The target is a type II toxin-antitoxin system RelE family toxin from Maribellus sediminis, or possibly one domain of it: MGKNYKIVFRKSAEKQLLKLPKETARNILKQIQSLSANPVPSRSKKMAGFDNVFRLRFRNYRIVYRIEKDELIIEIIKIGHRQNIYK

The starting binder is an antibody Fv: VH: EVQLVESGGGLVQPGGSLRLSCAASGFKSKIQVTHWVRQAPGKGLEWVASILDWVSLTSYADSVKGRFTISADTSKNTAYLQMNSLRAEDTAVYYCARQELPLSQWFFLSFGGPKQYWGQGTLVTVSS VL: DIQMTQSPSSLSASVGDRVTITCRASQSIGSYLAWYQQKPGKAPKLLIYSASTLQSGVPSRFSGSRSGTDFTLTISSLQPEDFATYYCQQVLSLGSTFGQGTKVEIK

A model of the two together, with the target as the first chain:
Amino acid sequence: MGKNYKIVFRKSAEKQLLKLPKETARNILKQIQSLSANPVPSRSKKMAGFDNVFRLRFRNYRIVYRIEKDELIIEIIKIGHRQNIYK
Amino acid sequence: EVQLVESGGGLVQPGGSLRLSCAASGFKSKIQVTHWVRQAPGKGLEWVASILDWVSLTSYADSVKGRFTISADTSKNTAYLQMNSLRAEDTAVYYCARQELPLSQWFFLSFGGPKQYWGQGTLVTVSS
Amino acid sequence: DIQMTQSPSSLSASVGDRVTITCRASQSIGSYLAWYQQKPGKAPKLLIYSASTLQSGVPSRFSGSRSGTDFTLTISSLQPEDFATYYCQQVLSLGSTFGQGTKVEIK
Repeated sequence: MGKNYKIVFRKSAEKQLLKLPKETARNILKQIQSLSANPVPSRSKKMAGFDNVFRLRFRNYRIVYRIEKDELIIEIIKIGHRQNIYK
Repeated sequence: EVQLVESGGGLVQPGGSLRLSCAASGFKSKIQVTHWVRQAPGKGLEWVASILDWVSLTSYADSVKGRFTISADTSKNTAYLQMNSLRAEDTAVYYCARQELPLSQWFFLSFGGPKQYWGQGTLVTVSS
Repeated sequence: DIQMTQSPSSLSASVGDRVTITCRASQSIGSYLAWYQQKPGKAPKLLIYSASTLQSGVPSRFSGSRSGTDFTLTISSLQPEDFATYYCQQVLSLGSTFGQGTKVEIK
């Protein structure tokens, strides 16, 4: 029996999502929604230098998120094209 | 002021169809999550369906999957519930509701949350 | 699906009584639980969110608490306007399930 996580978006991630084509945003949101039951899937990697920050790969996009286990929260920090995600 | 108004309820025979509307006004965010919650006479609240309107990301209760379709027209700030293959057990008052949390970085895109705003409800009766 | 088991289904109480209503989640939901009040013929009204935070405008006689997967709504001194049906709801996901409801009746 796994735990489900509440998914929330940082304001900056919300803004980045709104700049994407609607079909792309919908598909990214489906990927993000699946994190609720599977917070570290095979396409996600822990980011170096952070205890609880991860990067999910989806096509040419990256989703940076934080897991807060005590509050059962996944916070979406950043969404961007792989060329721009680290700037 | 913030307002939600349901319409489209009525009497319909089993197997029939009905389309409910939820007209919203006074909300500041241009992207909303709208929910349908129903209550059979003398019974409790049952979640029916939800939509994140901007991208039409939907979710349905098992009891209505395949029969009900939630949709939204963001230009009219209106959500819809198309109900097909209606059954007697679908008889209920249908409420639309919108969630909002105390404002922070996650107000618009939280998947789930308390239902702060409710419409008045519209009655659907499915009877021979 | 996360099941919410609410108890009791009904209770009788007098004005001034302390009333306690409980909900149990079938799995961990953190503090993502809301409490609603509903009067006959009216839409539900949000009382408490995040298990224990009062919604704006809700009297301080209402309080909420959590112990693991058990959640409690307390009315410290029942008032005439508090005779209603109360519902809990897990609010973790879009598919948010409700408890069965607790009707609070005048004794």

The site spans a strand around Lys6 to Phe9, a helical face from Lys11 to Gln33, and a patch around Glu71 and Leu72. Binder residues are marked HC (heavy chain) or LC (light chain) and numbered sequentially along each chain; unmarked residues are the target's. All structures and outcomes here are computed predictions, untested by experiment. Each mutant is built on the working design, the best one so far.

We begin with HC L109P in CDR-H3, where the leucine rests against Phe9. With this substitution, affinity is expected to decrease. The binder shifts, the proline meets Ile7 and Gln33, and HC Gly112 loses its hydrogen bond to Lys6. Proline's rigid ring may bend the loop out of its fit along the strand.

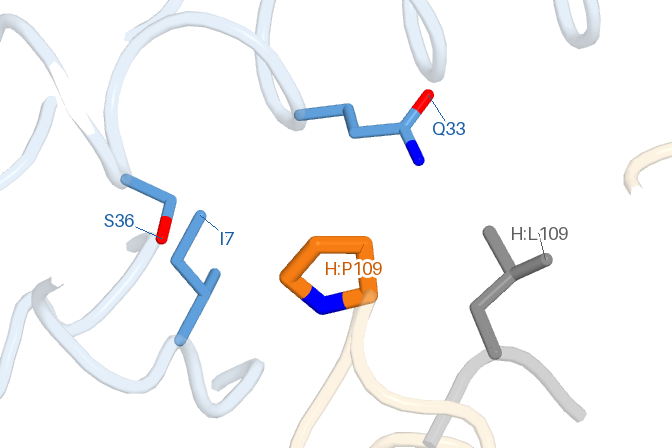
HC L109P near Ile7 and Gln33, with the old binder overlaid on the new pose (old side chain gray, new orange, target blue). These views use one predicted model apiece and draw its polar contacts as dashes; some don't hold up in repeat predictions, and the text doesn't count them.

In HC F111I + LC I29W + LC L92I, the original phenylalanine touches Phe9 and Gln33 and pairs backbones with Ile7. LC Ile29 grazes Leu72, and LC Leu92 covers Asn4, Tyr5 and Lys6. Applied to the working design, the trio is predicted to disfavor binding. No reliable pose emerges, so the cause is unclear.

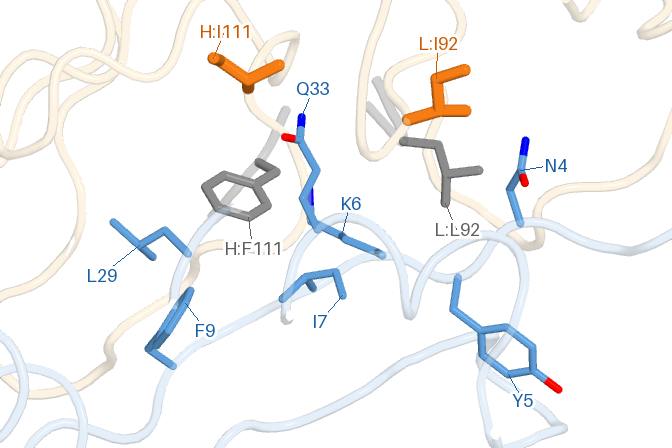
LC L92I and HC F111I, placed on the earlier pose near Lys6, Ile7 and Phe9.

HC F108Y adds a hydroxyl to a ring lying against Glu14. This mutant is predicted to bind about as well as the working design. The tyrosine keeps that contact and hydrogen-bonds to Lys11, perhaps merely replacing a bond to water. It is not kept.

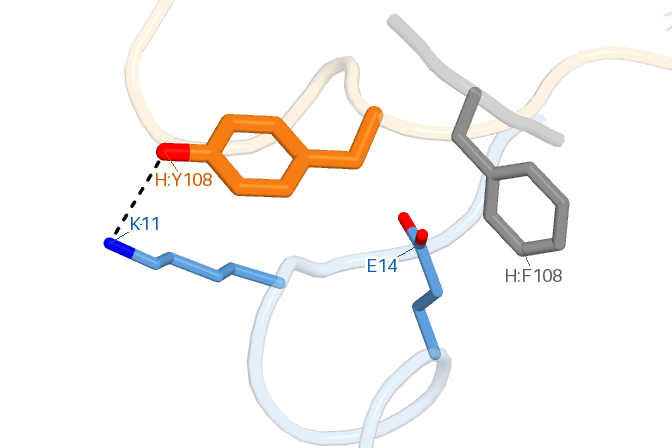
HC F108Y beside Lys11 and Glu14.

HC V55L + L57G + F111L alters two loops. In CDR-H2, the valine contacts Arg26 and Leu29 and the leucine contacts Lys30, while the CDR-H3 phenylalanine sits against Phe9 and Gln33. Predicted affinity is greatly diminished versus the working design. The binder cannot be placed with confidence; lost hydrophobic packing is plausible, but no single substitution can be blamed.

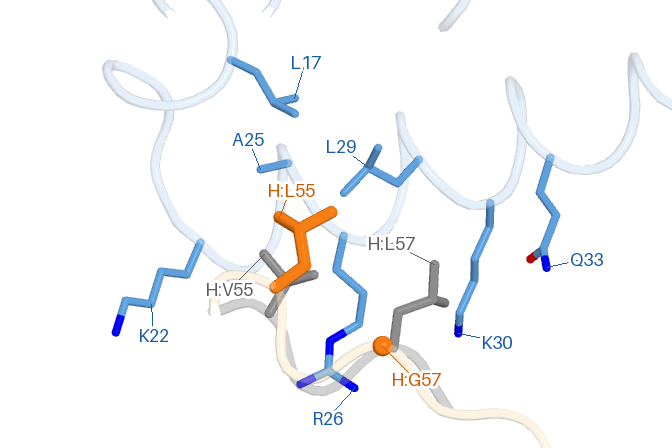
HC V55L and HC L57G, placed on the earlier pose near Arg26, Leu29 and Lys30.

HC G112S replaces a glycine whose backbone hydrogen-bonds to Lys6. Binding rises, per the model, and this becomes the working design. Serine preserves the bond, while LC Gln27 gains one to Asn4. Being less flexible than glycine, serine may steady the loop.

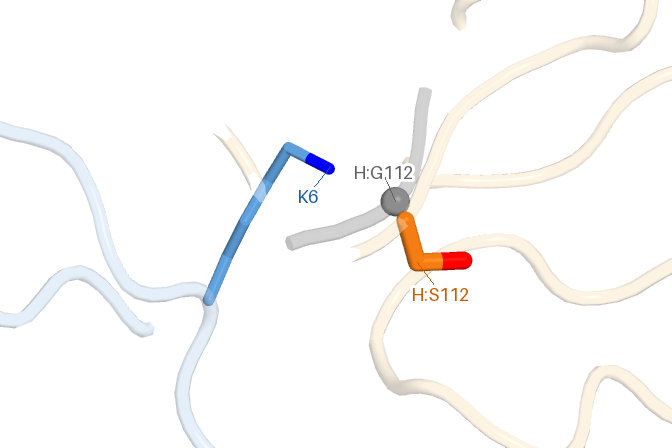
HC G112S beside Lys6.

HC F108Y + LC Y32F changes two rings: the first touches Glu14, and the second, in CDR-L1, touches Lys6 and hydrogen-bonds to the Glu71 backbone. With this pair, affinity is expected to increase, and both carry forward. HC Tyr108 pairs backbones with Phe9 and contacts Lys11, LC Phe32 lies against Lys6 and Ile73, and HC Ser110 gains a bond to the Ile7 backbone. Closer strand pairing and nonpolar packing could both contribute.

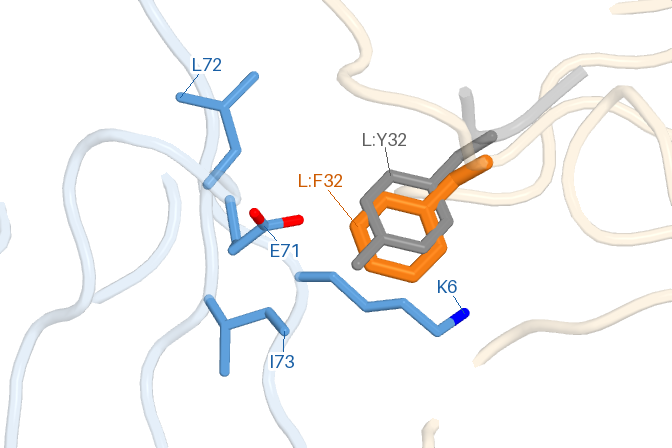
LC Y32F among Lys6, Glu71, Leu72 and Ile73.

HC L57A + HC L109Y + LC G30L replaces the leucine on Lys30, the leucine that now both touches Phe9 and bonds to its backbone, and a glycine skimming Leu72. In the model, the combination strongly disfavors binding. There is no dependable pose to explain why, though the two larger side chains could crowd the interface.

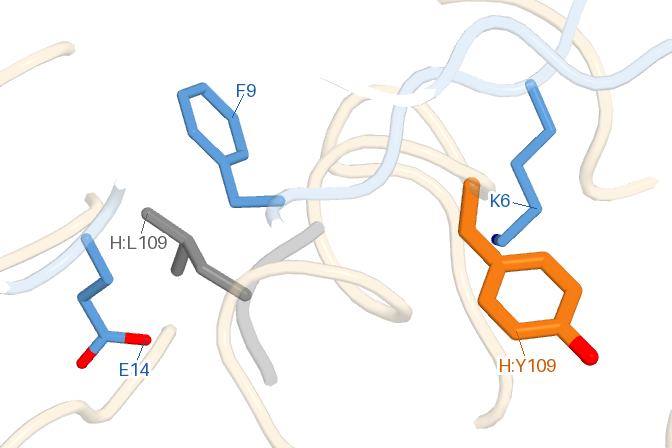
HC L109Y, placed on the earlier pose near Lys6, Phe9 and Glu14.

HC L109P returns, now replacing a leucine with that backbone bond to Phe9. The mutant is predicted to bind less avidly than the working design. The binder moves, and the proline leaves Phe9 for Gln33. Proline has no backbone NH to donate, which probably hinders pairing with the strand.

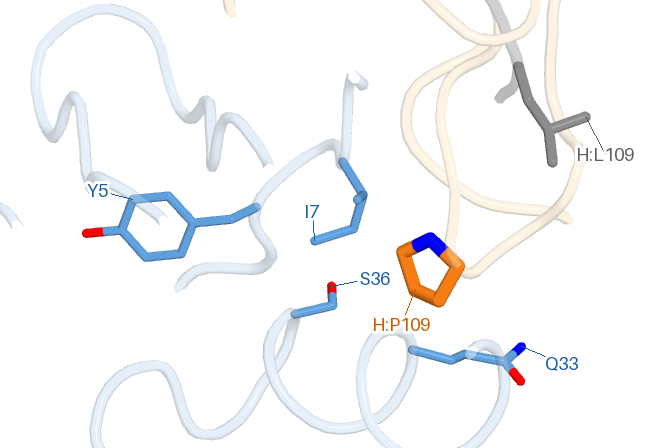
HC L109P near Ile7 and Gln33, with the old binder overlaid on the new pose.

In LC G30S + S31R + L92I, the glycine only brushes Leu72, the serine has no steady partner, and the leucine covers Asn4, Tyr5, Lys6 and Leu72. Predicted affinity is improved over the working design, so all three stay. LC Ser30 contacts Glu71 and Leu72 and bonds to the Glu71 backbone, LC Arg31 forms a salt bridge with Glu71, and LC Ile92 keeps most of the old packing. Together they seem to engage this patch more fully.

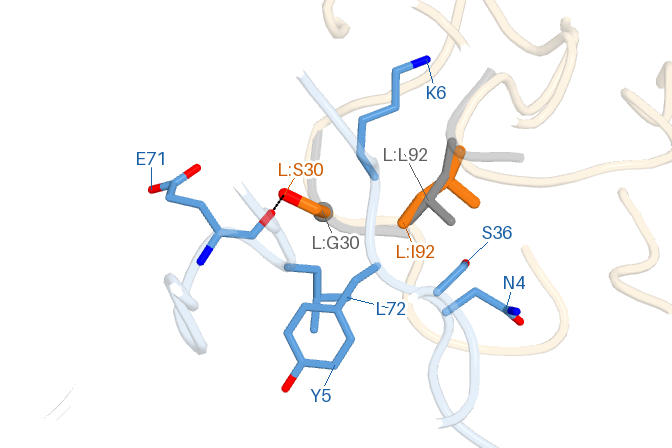
LC L92I and LC G30S near Asn4, Lys6, Glu71 and Leu72.

HC I31L reshapes a CDR-H1 side chain resting on Leu18. Binding holds steady, per the model, and the isoleucine stays. Leucine keeps Leu18 and also reaches Glu14, suggesting that either hydrophobic shape serves here.

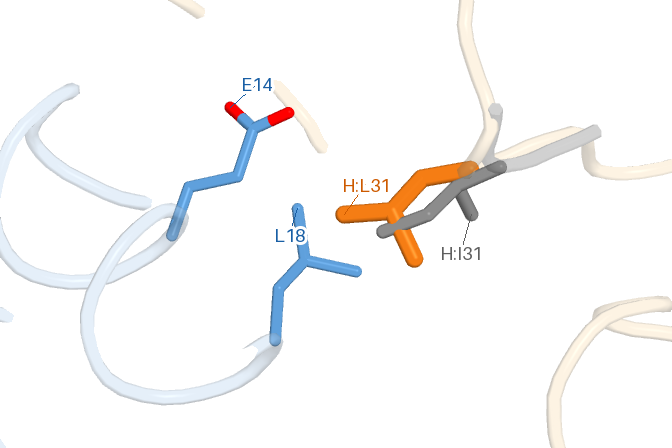
HC I31L beside Glu14 and Leu18.

HC L57Q + LC V91E replaces a leucine lying on Leu29 and Lys30 and a CDR-L3 valine whose backbone bonds to Lys6. With these substitutions, affinity is expected to decrease. The glutamine trades that packing for a hydrogen bond to Gln33, while the glutamate keeps the backbone bond without adding a salt bridge. Lost nonpolar contact or an unpaired charge could be responsible.

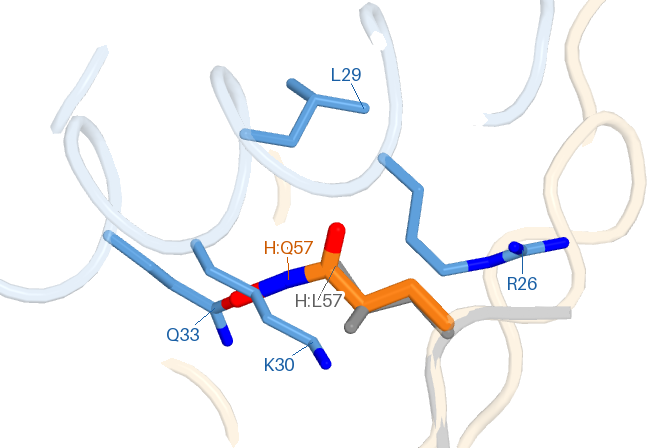
HC L57Q near Leu29, Lys30 and Gln33.

Next is HC Y108W + HC G113V + LC I92R. At this stage the tyrosine has no consistent contact, the glycine grazes Lys6, and the isoleucine touches Asn4, Lys6 and Leu72. Applied to the working design, the set is predicted to disfavor binding sharply. The arginine bonds to the Asn4 and Leu72 backbones, but the tryptophan hardly reaches Phe9, the valine finds no steady partner, and LC Gln27 and LC Ser30 lose hydrogen bonds. The added bulk may unsettle its neighbors.

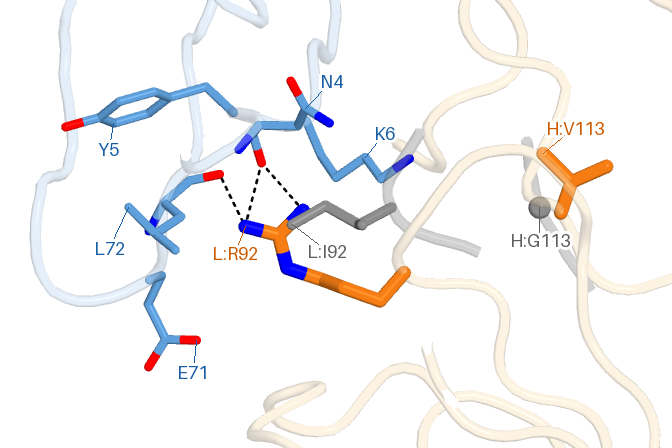
LC I92R and HC G113V near Asn4, Lys6 and Leu72.

HC L103K + HC S104E + LC R31N changes two CDR-H3 residues without stable target contacts, plus the arginine paired with Glu71. This mutant is expected to bind about as well as the working design, and is not adopted. None of the new residues holds the target, though LC Ile2 picks up Asn4. The lost salt bridge may therefore be dispensable.

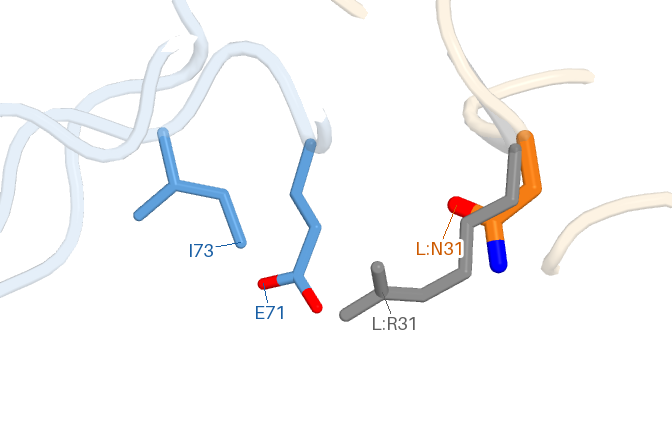
LC R31N near Glu71 and Ile73.

LC S93I replaces a CDR-L3 serine that scarcely reaches Asn4. Predicted affinity is improved, making this the working design. Isoleucine settles against Asn4, and across the interface HC Leu52 meets Leu29 and HC Val55 meets Lys22. The larger side chain probably fills space at the rim and helps seat the binder.

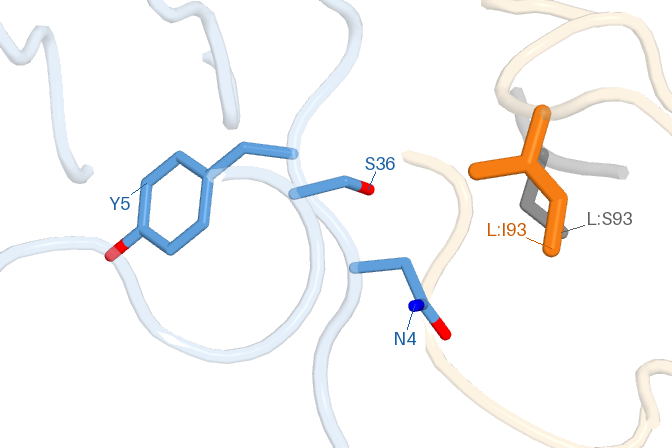
LC S93I near Asn4, Tyr5 and Ser36.

HC L109P is tried on this background, where the leucine still holds Phe9 by side chain and backbone. Binding drops, per the model. Proline stays on Phe9 this time, but the backbone bond disappears, as does the bond from HC Ser56 to Arg26. This again points to a backbone that proline cannot mimic.

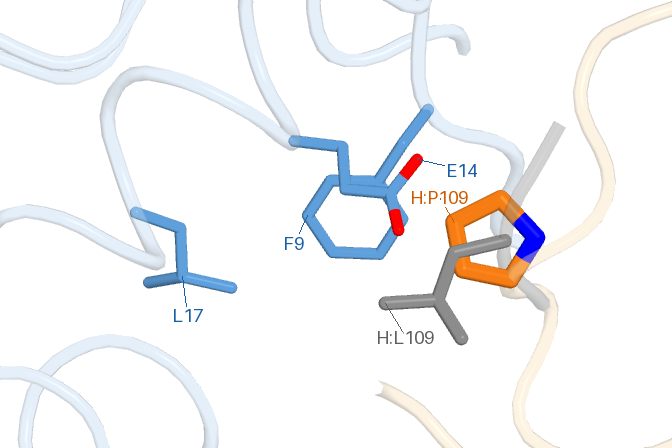
HC L109P near Phe9, Glu14 and Leu17.

HC W54M replaces a CDR-H2 tryptophan spread over Leu17, Leu18, Lys22 and Ala25. Affinity is expected to stay put, so the working design is unchanged. Methionine only brushes Lys22, and the recent gains at HC Leu52 and HC Val55 vanish. The contacts do not explain why this costs so little.

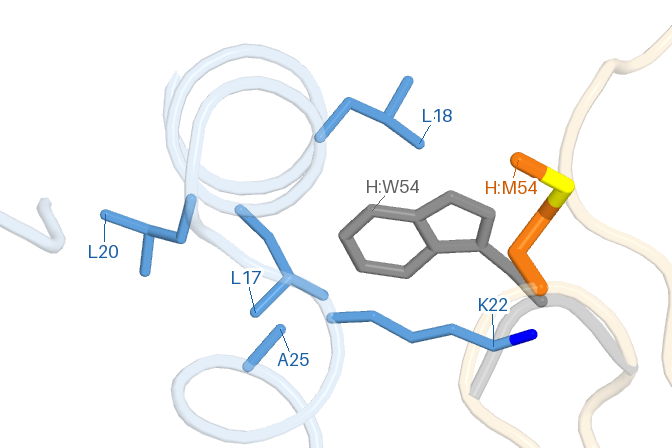
HC W54M near Leu17, Leu18, Lys22 and Ala25.

The best design overall carries HC F108Y + G112S and LC G30S + S31R + Y32F + L92I + S93I. It has a confidently modelled interface and is predicted to bind far better than the start: VH: EVQLVESGGGLVQPGGSLRLSCAASGFKSKIQVTHWVRQAPGKGLEWVASILDWVSLTSYADSVKGRFTISADTSKNTAYLQMNSLRAEDTAVYYCARQELPLSQWFYLSFSGPKQYWGQGTLVTVSS VL: DIQMTQSPSSLSASVGDRVTITCRASQSISRFLAWYQQKPGKAPKLLIYSASTLQSGVPSRFSGSRSGTDFTLTISSLQPEDFATYYCQQVIILGSTFGQGTKVEIK

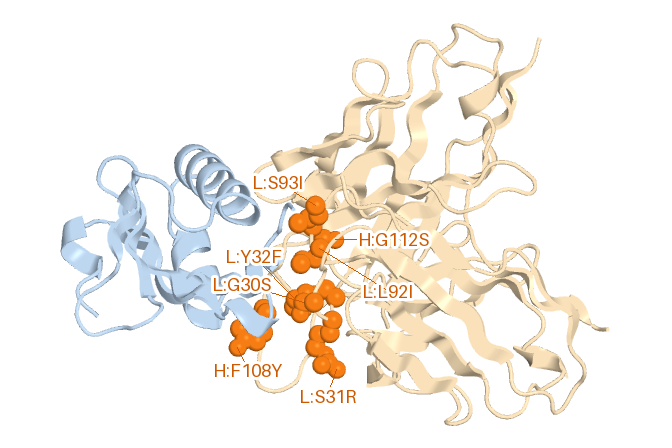
The final complex, with the target pale blue, the binder pale orange and the substituted side chains as orange spheres.

For this target, the predictions favor a CDR-H3 that runs along the Lys6 to Phe9 strand: an aromatic ring at HC 108, leucine at HC 109 pairing backbones with Phe9, and serines at HC 110 and 112. HC Phe111 sits among Ile7, Phe9, Leu29 and Ile32, and HC Leu57 lies on the helix. Both look worth keeping, though they are only ever changed alongside other residues.

On the light chain, the favored combination is serine at LC 30 for the Glu71 backbone, phenylalanine at LC 32 against Lys6 and Ile73, and isoleucines at LC 92 and 93 covering Leu72 and Asn4. HC 31, HC 54 and LC 31 appear more forgiving. Avoid proline at HC 109, and be wary of combinations that trade hydrophobic packing for polar groups or add several bulky side chains at once.